# A helical minibinder against a putative pre-16S rRNA nuclease

The binder covered a largely helical face of a putative bacterial pre-16S rRNA nuclease, along with a neighbouring loop and strand. This surface mixes hydrophobic side chains with charged ones. All structures and binding effects below came from prediction, not from laboratory measurement.

Target: MRYLGIDFGLKRIGLAISDESNKIAFGLNTLENRGPKDFFNNIKLLINKYNISKIVIGFPTNMDGTPGNLSRELSKFIDTLKKIPEVEIITWDERLTSVEGGKIARELGKKDKGTIDRIAATLILQSYLDYINRLTTPEGPSTL

Starting design, 70 residues: DKKEEKLLIRFYEFMMRKFMERLEELVEELEKASSPKEYKRKLKQINDLFKAIEEFYEYMEKELKKVRAQ

The predicted pose of the binder on its target:
């Protein structure tokens, strides 16, 4: 069972997929954001193609820290995804990631998302994979 | 611009380290494979990783050229 990473945007939606062992993330082609119904249909196709059991969605941050159009639009898309049985939906704060991955993600979050959508989705998913793999190491969860 | 180029290079380096670490893991697992079925499964995982690395390299090369042409 694989995991899907999503970087939600008003114009485009970045996508990434894990390997079969959920260790490494790969970027996928982006989707145009044509609304929740189109998004839902495309995600269902991906779920079937890759046998996806978990969807990791980057937590949207406004530059001033307030909810905006992005957060409300994302909520509609998340509500659609919750209708899919047997798929876990995770909102993920990439600041909880590995040191290097988290530094890159924070710098990307300061940029216009229209330029680097595929990279953002890859980092979101990779940071989550790094986190869960630390929880399963013989050393246990690392100190945050 | 230069900040965007630097960010792309850092992302490339970060992901390449992840790919190489994964490849090392898969090679070790392949060496320890105890059945023909397990061996074939690990070879497929290694081949899939190389395909993903090739696609990643091509994508990053395109993005870097765009940034440098500006």
């Amino acid at each position: 069972m694989r995991y899907l990473g999503i970087d939600f945007g008003l114009k485009r939606i970045g996508l990434a997929i894990s390997d079969e062992s959920n260790k490494i993330a790969f970027g996928l082609n982006t989707l145009e954001n044509r609304g929740p119904k189109d998004f839902f249909n495309n995600i269902k196709l991906l779920i079937n193609k890759y046998n996806i059991s978990k969807i990791v969605i980057g937590f949207p941050t406004n530059m001033d820290g307030t909810p905006g159009n992005l957060s409300r639009e994302l909520s509609k898309f998340i509500d659609t995804l919750k209708k899919i049985p047997e798929v876990e939906i995770i909102t993920w704060d990439e600041r909880l990631t590995s040191v290097e991955g988290g530094k890159i993600a924070r710098e990307l979050g300061k940029k216009d998302k229209g330029t680097i959508d595929r990279i953002a989705a890859t980092l979101i998913l990779q940071s989550y994979l790094d986190y869960i793999n630390r929880l399963t190491t013989p050393e246990g969860p690392s100190t945050l | 611009d230069k900040k965007e180029e630097k960010l792309l290079i850092r992302f490339y380096e970060f992901m390449m380290r992840k790919f190489m670490e994964r490849l090392e893991e898969l090679v070790e697992e392949l060496e320890k494979a105890s059945s023909p079925k397990e061996y074939k499964r690990k070879l497929k995982q290694i081949n899939d990783l190389f395909k993903a690395i090739e696609e990643f390299y091509e994508y990053m090369e395109k993005e870097l050229k765009k940034v440098r042409a500006q």

Each mutant was built on the working design, the best so far, and compared with it. Swapped residues belong to the binder, and their contact partners to the target.

## 1. Asp48 to Glu, Tyr59 to Trp

On the second helix, Asp48 had no steady partner and Tyr59 lay against target Arg118. The predicted verdict was improved binding, and this became the working design. Trp59 reached Ile119 as well as Arg118, while Glu48 approached the like-charged Glu20. The larger ring may have buried more surface, though neither swap was tried alone.

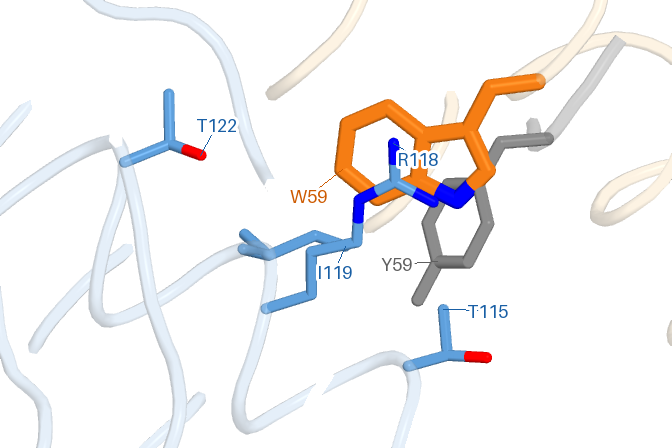
Tyr59 to Trp near Arg118 and Ile119, with the old side chain gray, the new one orange and target residues blue. Only one of the repeated predictions is pictured each time, with dashes for its possible hydrogen bonds; the text follows the consensus of the predictions, so the two can differ.

## 2. Phe14 to Asn

Phe14, on the first helix, covered target Glu100, Gly101, Ile104 and Leu123. Under this mutant, the modelled interaction was strongly disfavoured. Asn14 held no steady contact, suggesting that a small polar side chain could not fill the space beside the glycine.

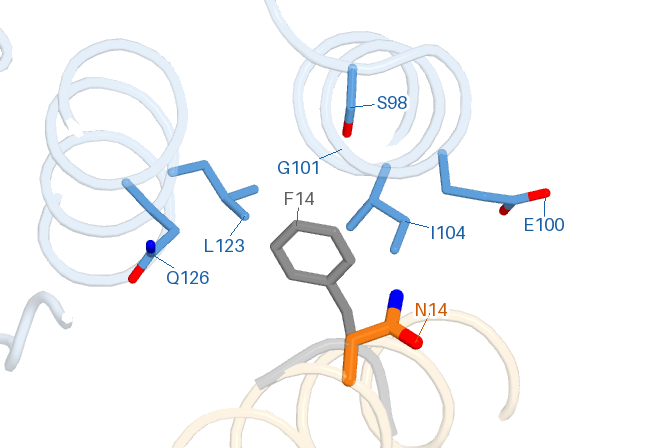
Phe14 to Asn near target Glu100, Gly101, Ile104 and Leu123.

## 3. Arg17 to His, Lys18 to Phe

Arg17 formed a salt bridge with target Glu100; Lys18 formed one with Asp130 and touched Gln126. Set against the target, the mutant showed a large predicted loss in affinity. His17 found no lasting partner and Phe18 kept only Gln126. Removing positive charges opposite these acids probably explained the loss.

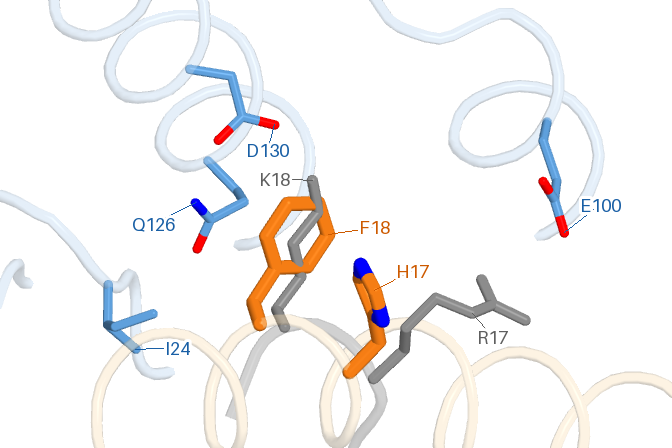
Arg17 to His and Lys18 to Phe near target Glu100, Gln126 and Asp130.

## 4. Arg10 to Ser, Phe11 to Leu

Arg10 rested against target Ile104, and Phe11 against Ile119, Thr122 and Leu123. The computed verdict was sharply reduced binding. Ser10 only grazed Ile104, and Leu11 lost Thr122. Both smaller side chains likely left the hydrophobic patch less well covered.

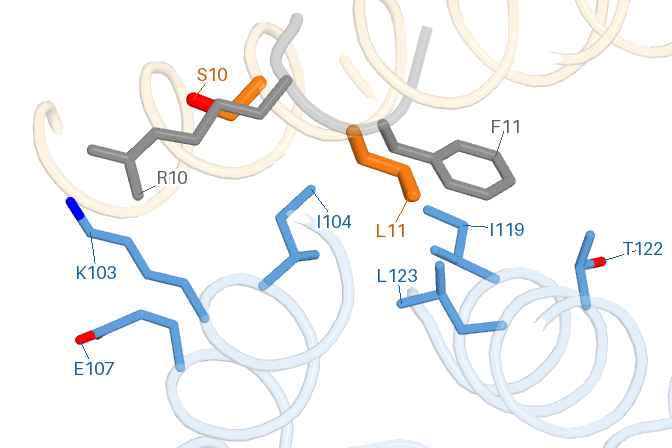
Arg10 to Ser and Phe11 to Leu near target Ile104, Ile119, Thr122 and Leu123.

## 5. Arg22 to Glu, Glu63 to His

Arg22 hydrogen-bonded to Ser21 in the target loop and lay along Lys23 and Ile24. Glu63, on the second helix, hydrogen-bonded to Thr115. With these swaps, interaction was predicted to be heavily disfavoured. His63 preserved its bond, but Glu22 lost the one to Ser21 and sat near target Asp19, making charge repulsion a plausible contributor.

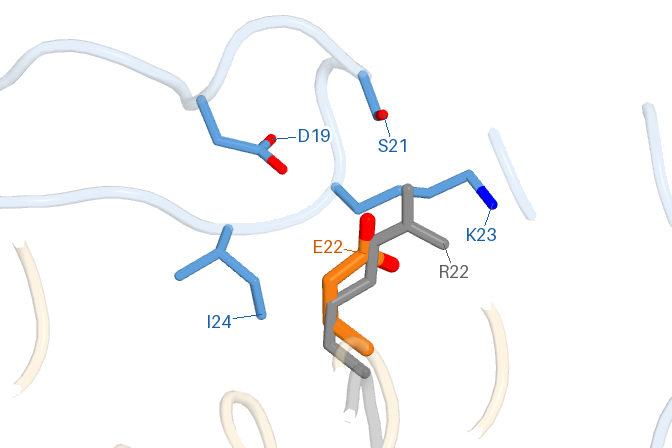
Arg22 to Glu near target Asp19, Ser21, Lys23 and Ile24.

## 6. Phe11 to Met, Arg22 to Gln

Phe11 spanned target Ile119, Thr122 and Leu123, while Arg22 held the loop from Ser21 to Ile24. This mutant's modelled affinity fell steeply. Met11 lost Thr122, Gln22 made only glancing contacts, and the binder shifted. Loosening two separate anchors may have let it slide.

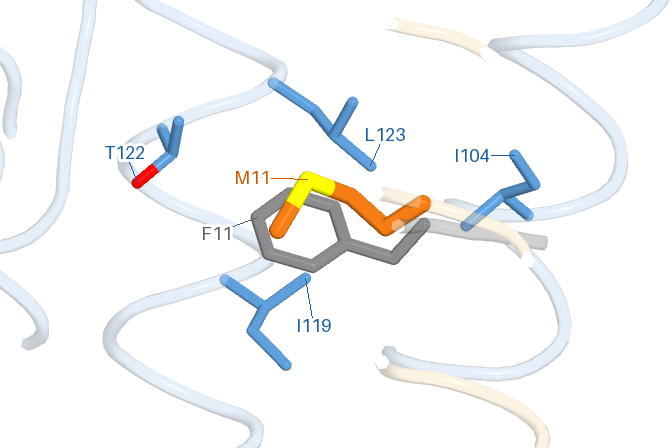
Phe11 to Met near target Ile119, Thr122 and Leu123.

## 7. Glu4 to Met, Phe14 to Tyr, Gln45 to Leu

Glu4 paired with target Lys113, Phe14 covered the site around Gly101, and Gln45 hydrogen-bonded to Ser21. The predicted verdict was better binding, and all three swaps entered the working design. Met4 met Thr115 and Ile116, Tyr14 kept the ring's contacts, and Leu45 lay against Glu20 and Ser21. Binder Lys44 and Glu48 also gained salt bridges, to Glu20 and Arg2 respectively. Extra nonpolar contact may have helped, but no single swap could be credited.

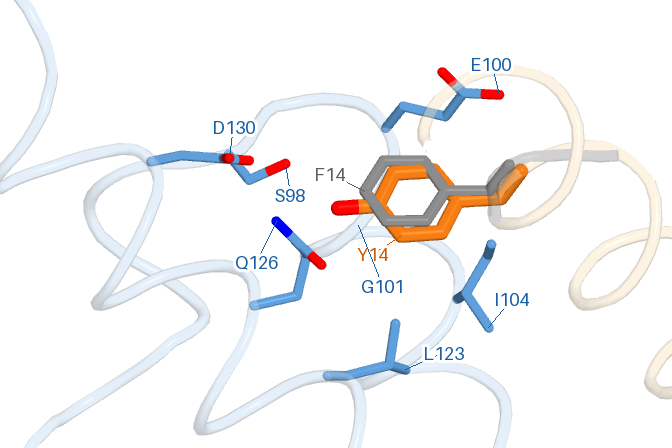
Phe14 to Tyr near target Glu100, Gly101, Ile104 and Leu123.

## 8. Leu7 to Thr, Lys44 to Asn, Leu49 to Trp

Leu7 touched target Leu108, Lys44 paired with Glu20, and Leu49 just reached Ile24. Under this mutant, the computed interaction was disfavoured. Thr7 kept Leu108 and hydrogen-bonded to Glu107, Trp49 spread over Asp19, Ile24 and Phe26, and Asn44 had no steady partner. The additions apparently failed to offset the lost salt bridge and contacts lost elsewhere.

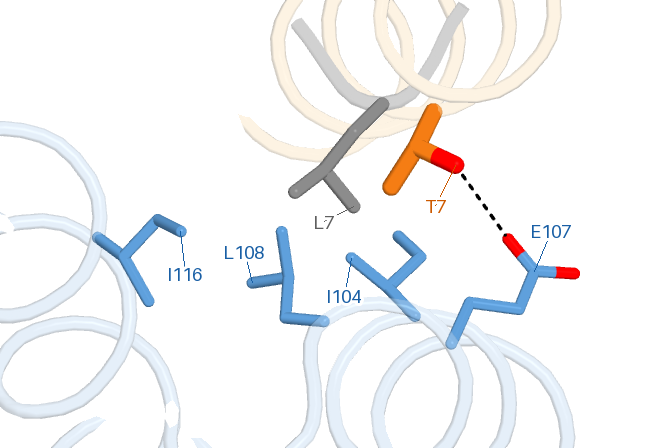
Leu7 to Thr near target Glu107 and Leu108.

## 9. Leu7 to Tyr, Arg10 to Val, Glu48 to Tyr

Leu7 lay against target Leu108, while Arg10 and Glu48 formed salt bridges with Glu107 and Arg2. Modelled against the target, the mutant lost affinity. Both bridges vanished, leaving Val10 without a steady partner and Tyr48 against Glu20. The binder shifted, with Tyr7 taking Gly101 and Ile104 from binder Tyr14. The two rings may have competed for one site.

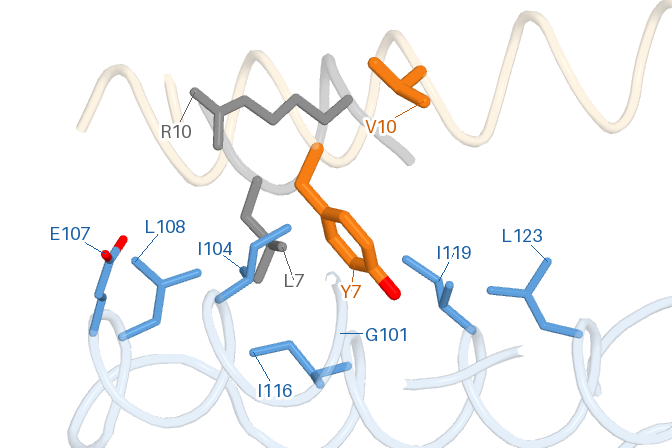
Leu7 to Tyr and Arg10 to Val near target Gly101, Ile104, Glu107 and Leu108.

## 10. Arg22 to Gln, Leu45 to Ile

Both residues met the target loop, Arg22 at Ser21, Lys23 and Ile24, and Leu45 at Glu20 and Ser21. The predicted verdict was reduced binding. Gln22 retained those contacts, whereas Ile45 only brushed Asp19 and Glu20. Either the lost charge or a poorer fit of the β-branched side chain could have been responsible.

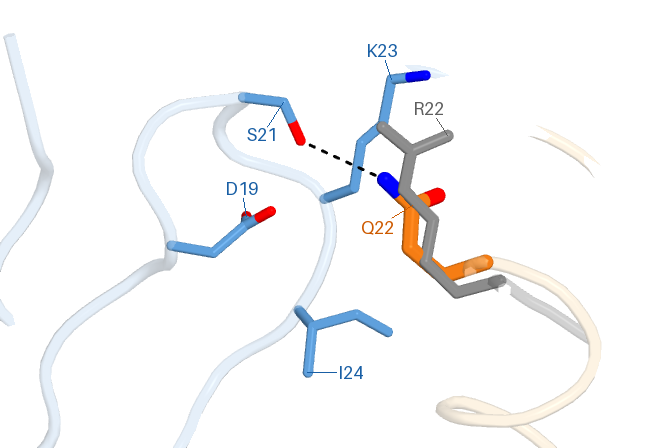
Arg22 to Gln near target Ser21, Lys23 and Ile24.

## 11. Phe11 to Glu, Tyr14 to Val

Together, the two rings covered target Glu100, Gly101, Ile104, Ile119, Thr122 and Leu123. With these swaps, the modelled interaction was severely disfavoured. The binder could not be placed reliably, so new contacts were unknown. A charge facing hydrophobic residues and a much shorter neighbour probably undid the core of the interface.

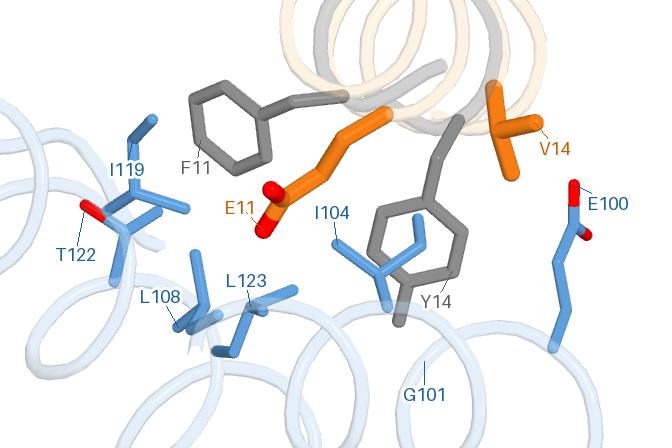
Phe11 to Glu and Tyr14 to Val, laid onto the earlier design's pose, near target Ile104, Ile119 and Leu123.

## 12. Ala52 to Ile

Ala52, on the second helix, touched target Phe26. Set against the target, this mutant showed a predicted gain in affinity and became the working design. Ile52 reached Asp19 as well as Phe26, and binder Leu49 settled against Ile24. The larger hydrophobic side chain probably filled space that alanine had left open.

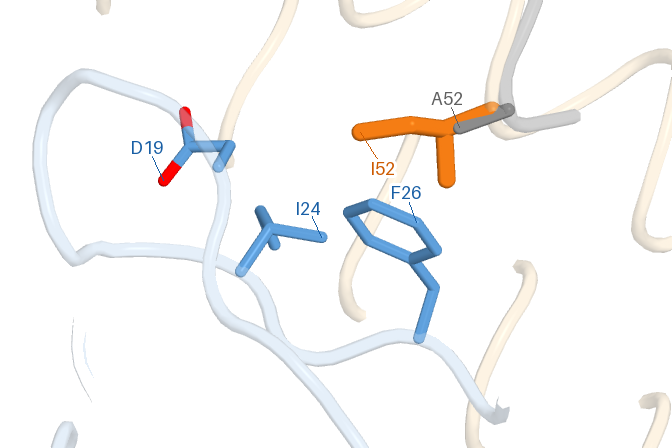
Ala52 to Ile near target Asp19, Ile24 and Phe26.

## 13. Leu8 to Lys, Glu48 to Gly

Leu8 skimmed target Thr115 and Ile119. Glu48, although close to acidic Asp19 and Glu20, paired with Arg2 and hydrogen-bonded to the Glu20 backbone. The computed verdict was weaker binding. Lys8 stayed peripheral and Gly48 had no steady contact. Losing those polar links likely mattered, and glycine may also have loosened the helix.

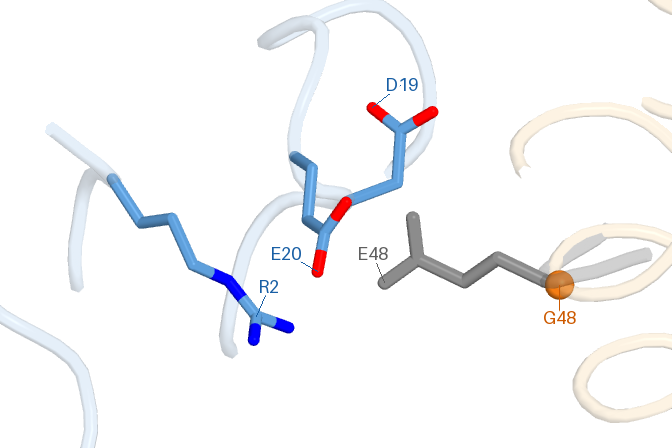
Glu48 to Gly near target Arg2, Asp19 and Glu20.

## 14. Met15 to Arg, Ile52 to Val

Met15 lay against target Thr122, and Ile52 against Asp19 and Phe26. Under this mutant, interaction was predicted to be strongly disfavoured. Arg15 kept Thr122 and added hydrogen bonds to Gln126 and the Ala25 backbone, while Val52 lost Asp19. The cost of burying a charge, plus looser packing, may have outweighed the new bonds.

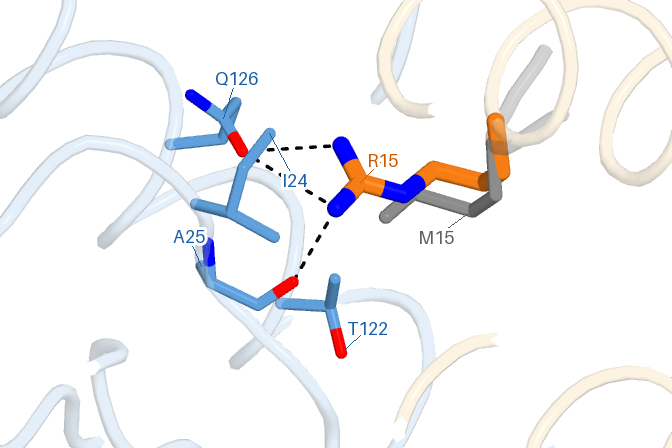
Met15 to Arg near target Ala25, Thr122 and Gln126.

## 15. Leu8 to Gln, Tyr14 to Phe, Arg22 to Thr

Leu8 grazed target Thr115 and Ile119, Tyr14 covered the Gly101 site, and Arg22 held the loop. Modelled against the target, the mutant suffered a large loss in affinity. Gln8 remained marginal and Phe14 kept the ring's contacts, but Thr22 touched only Lys23. The weakened hold on the loop was the most visible candidate, though it was not isolated.

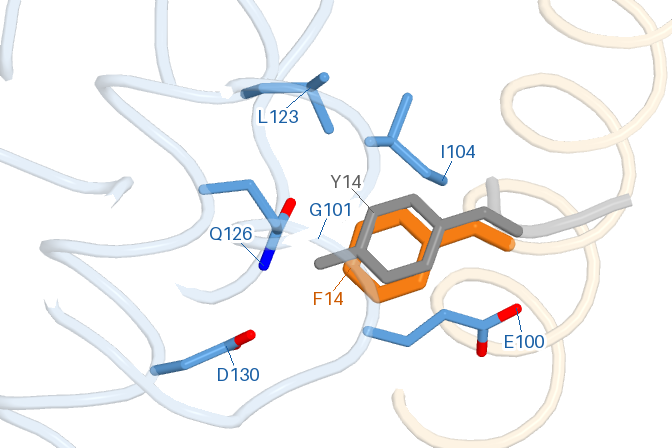
Tyr14 to Phe near target Glu100, Gly101, Ile104 and Leu123.

## 16. Leu7 to Met, Phe19 to Asp, Lys44 to Trp

Leu7 touched target Leu108, Phe19 lay against Ile24, and Lys44 by now only brushed Glu20. The predicted verdict was reduced binding. Met7 added Ile104 and Ile119, and Trp44 rested on Glu20, but the binder's new Asp19 scarcely reached Ile24. Trading a ring for a charge beside that hydrophobic residue possibly cancelled the added packing.

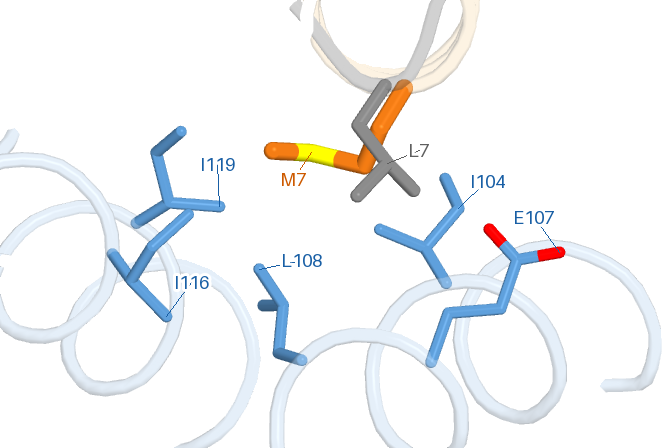
Leu7 to Met near target Ile104, Leu108 and Ile119.

## The final design

The best design was mutant 12, carrying Met4, Tyr14, Leu45, Glu48, Ile52 and Trp59. It was predicted to bind far better than the start, with a confidently modelled interface.

Final sequence: DKKMEKLLIRFYEYMMRKFMERLEELVEELEKASSPKEYKRKLKLINELFKIIEEFYEWMEKELKKVRAQ

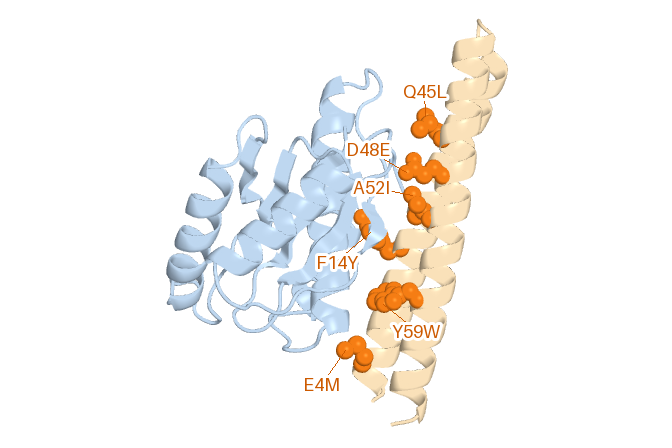
The final complex, with the target pale blue, the binder pale orange and side chains that differ from the start as orange spheres.

## What the predictions favoured

At the centre, the predictions favoured aromatic rings at binder positions 11 and 14, covering target Gly101, Ile104, Ile119, Thr122 and Leu123. Hydrophobic side chains surrounded them: Met4, Leu7, Met15, Phe19 and Trp59. Binder Ile52 extended this packing to target Phe26.

Around the edge, the best model paired binder Arg10, Arg17 and Lys18 with target Glu107, Glu100 and Asp130, and binder Glu48 with target Arg2. Binder Arg22 and Leu45 held the loop at Ser21, and every mutant replacing Arg22 fared worse.

The predictions argued against shrinking the central rings, putting charges at binder positions 11, 15 or 19, and removing the edge salt bridges. Only the swaps Phe14 to Asn and Ala52 to Ile were tried alone, so the other preferences were inferred from combinations.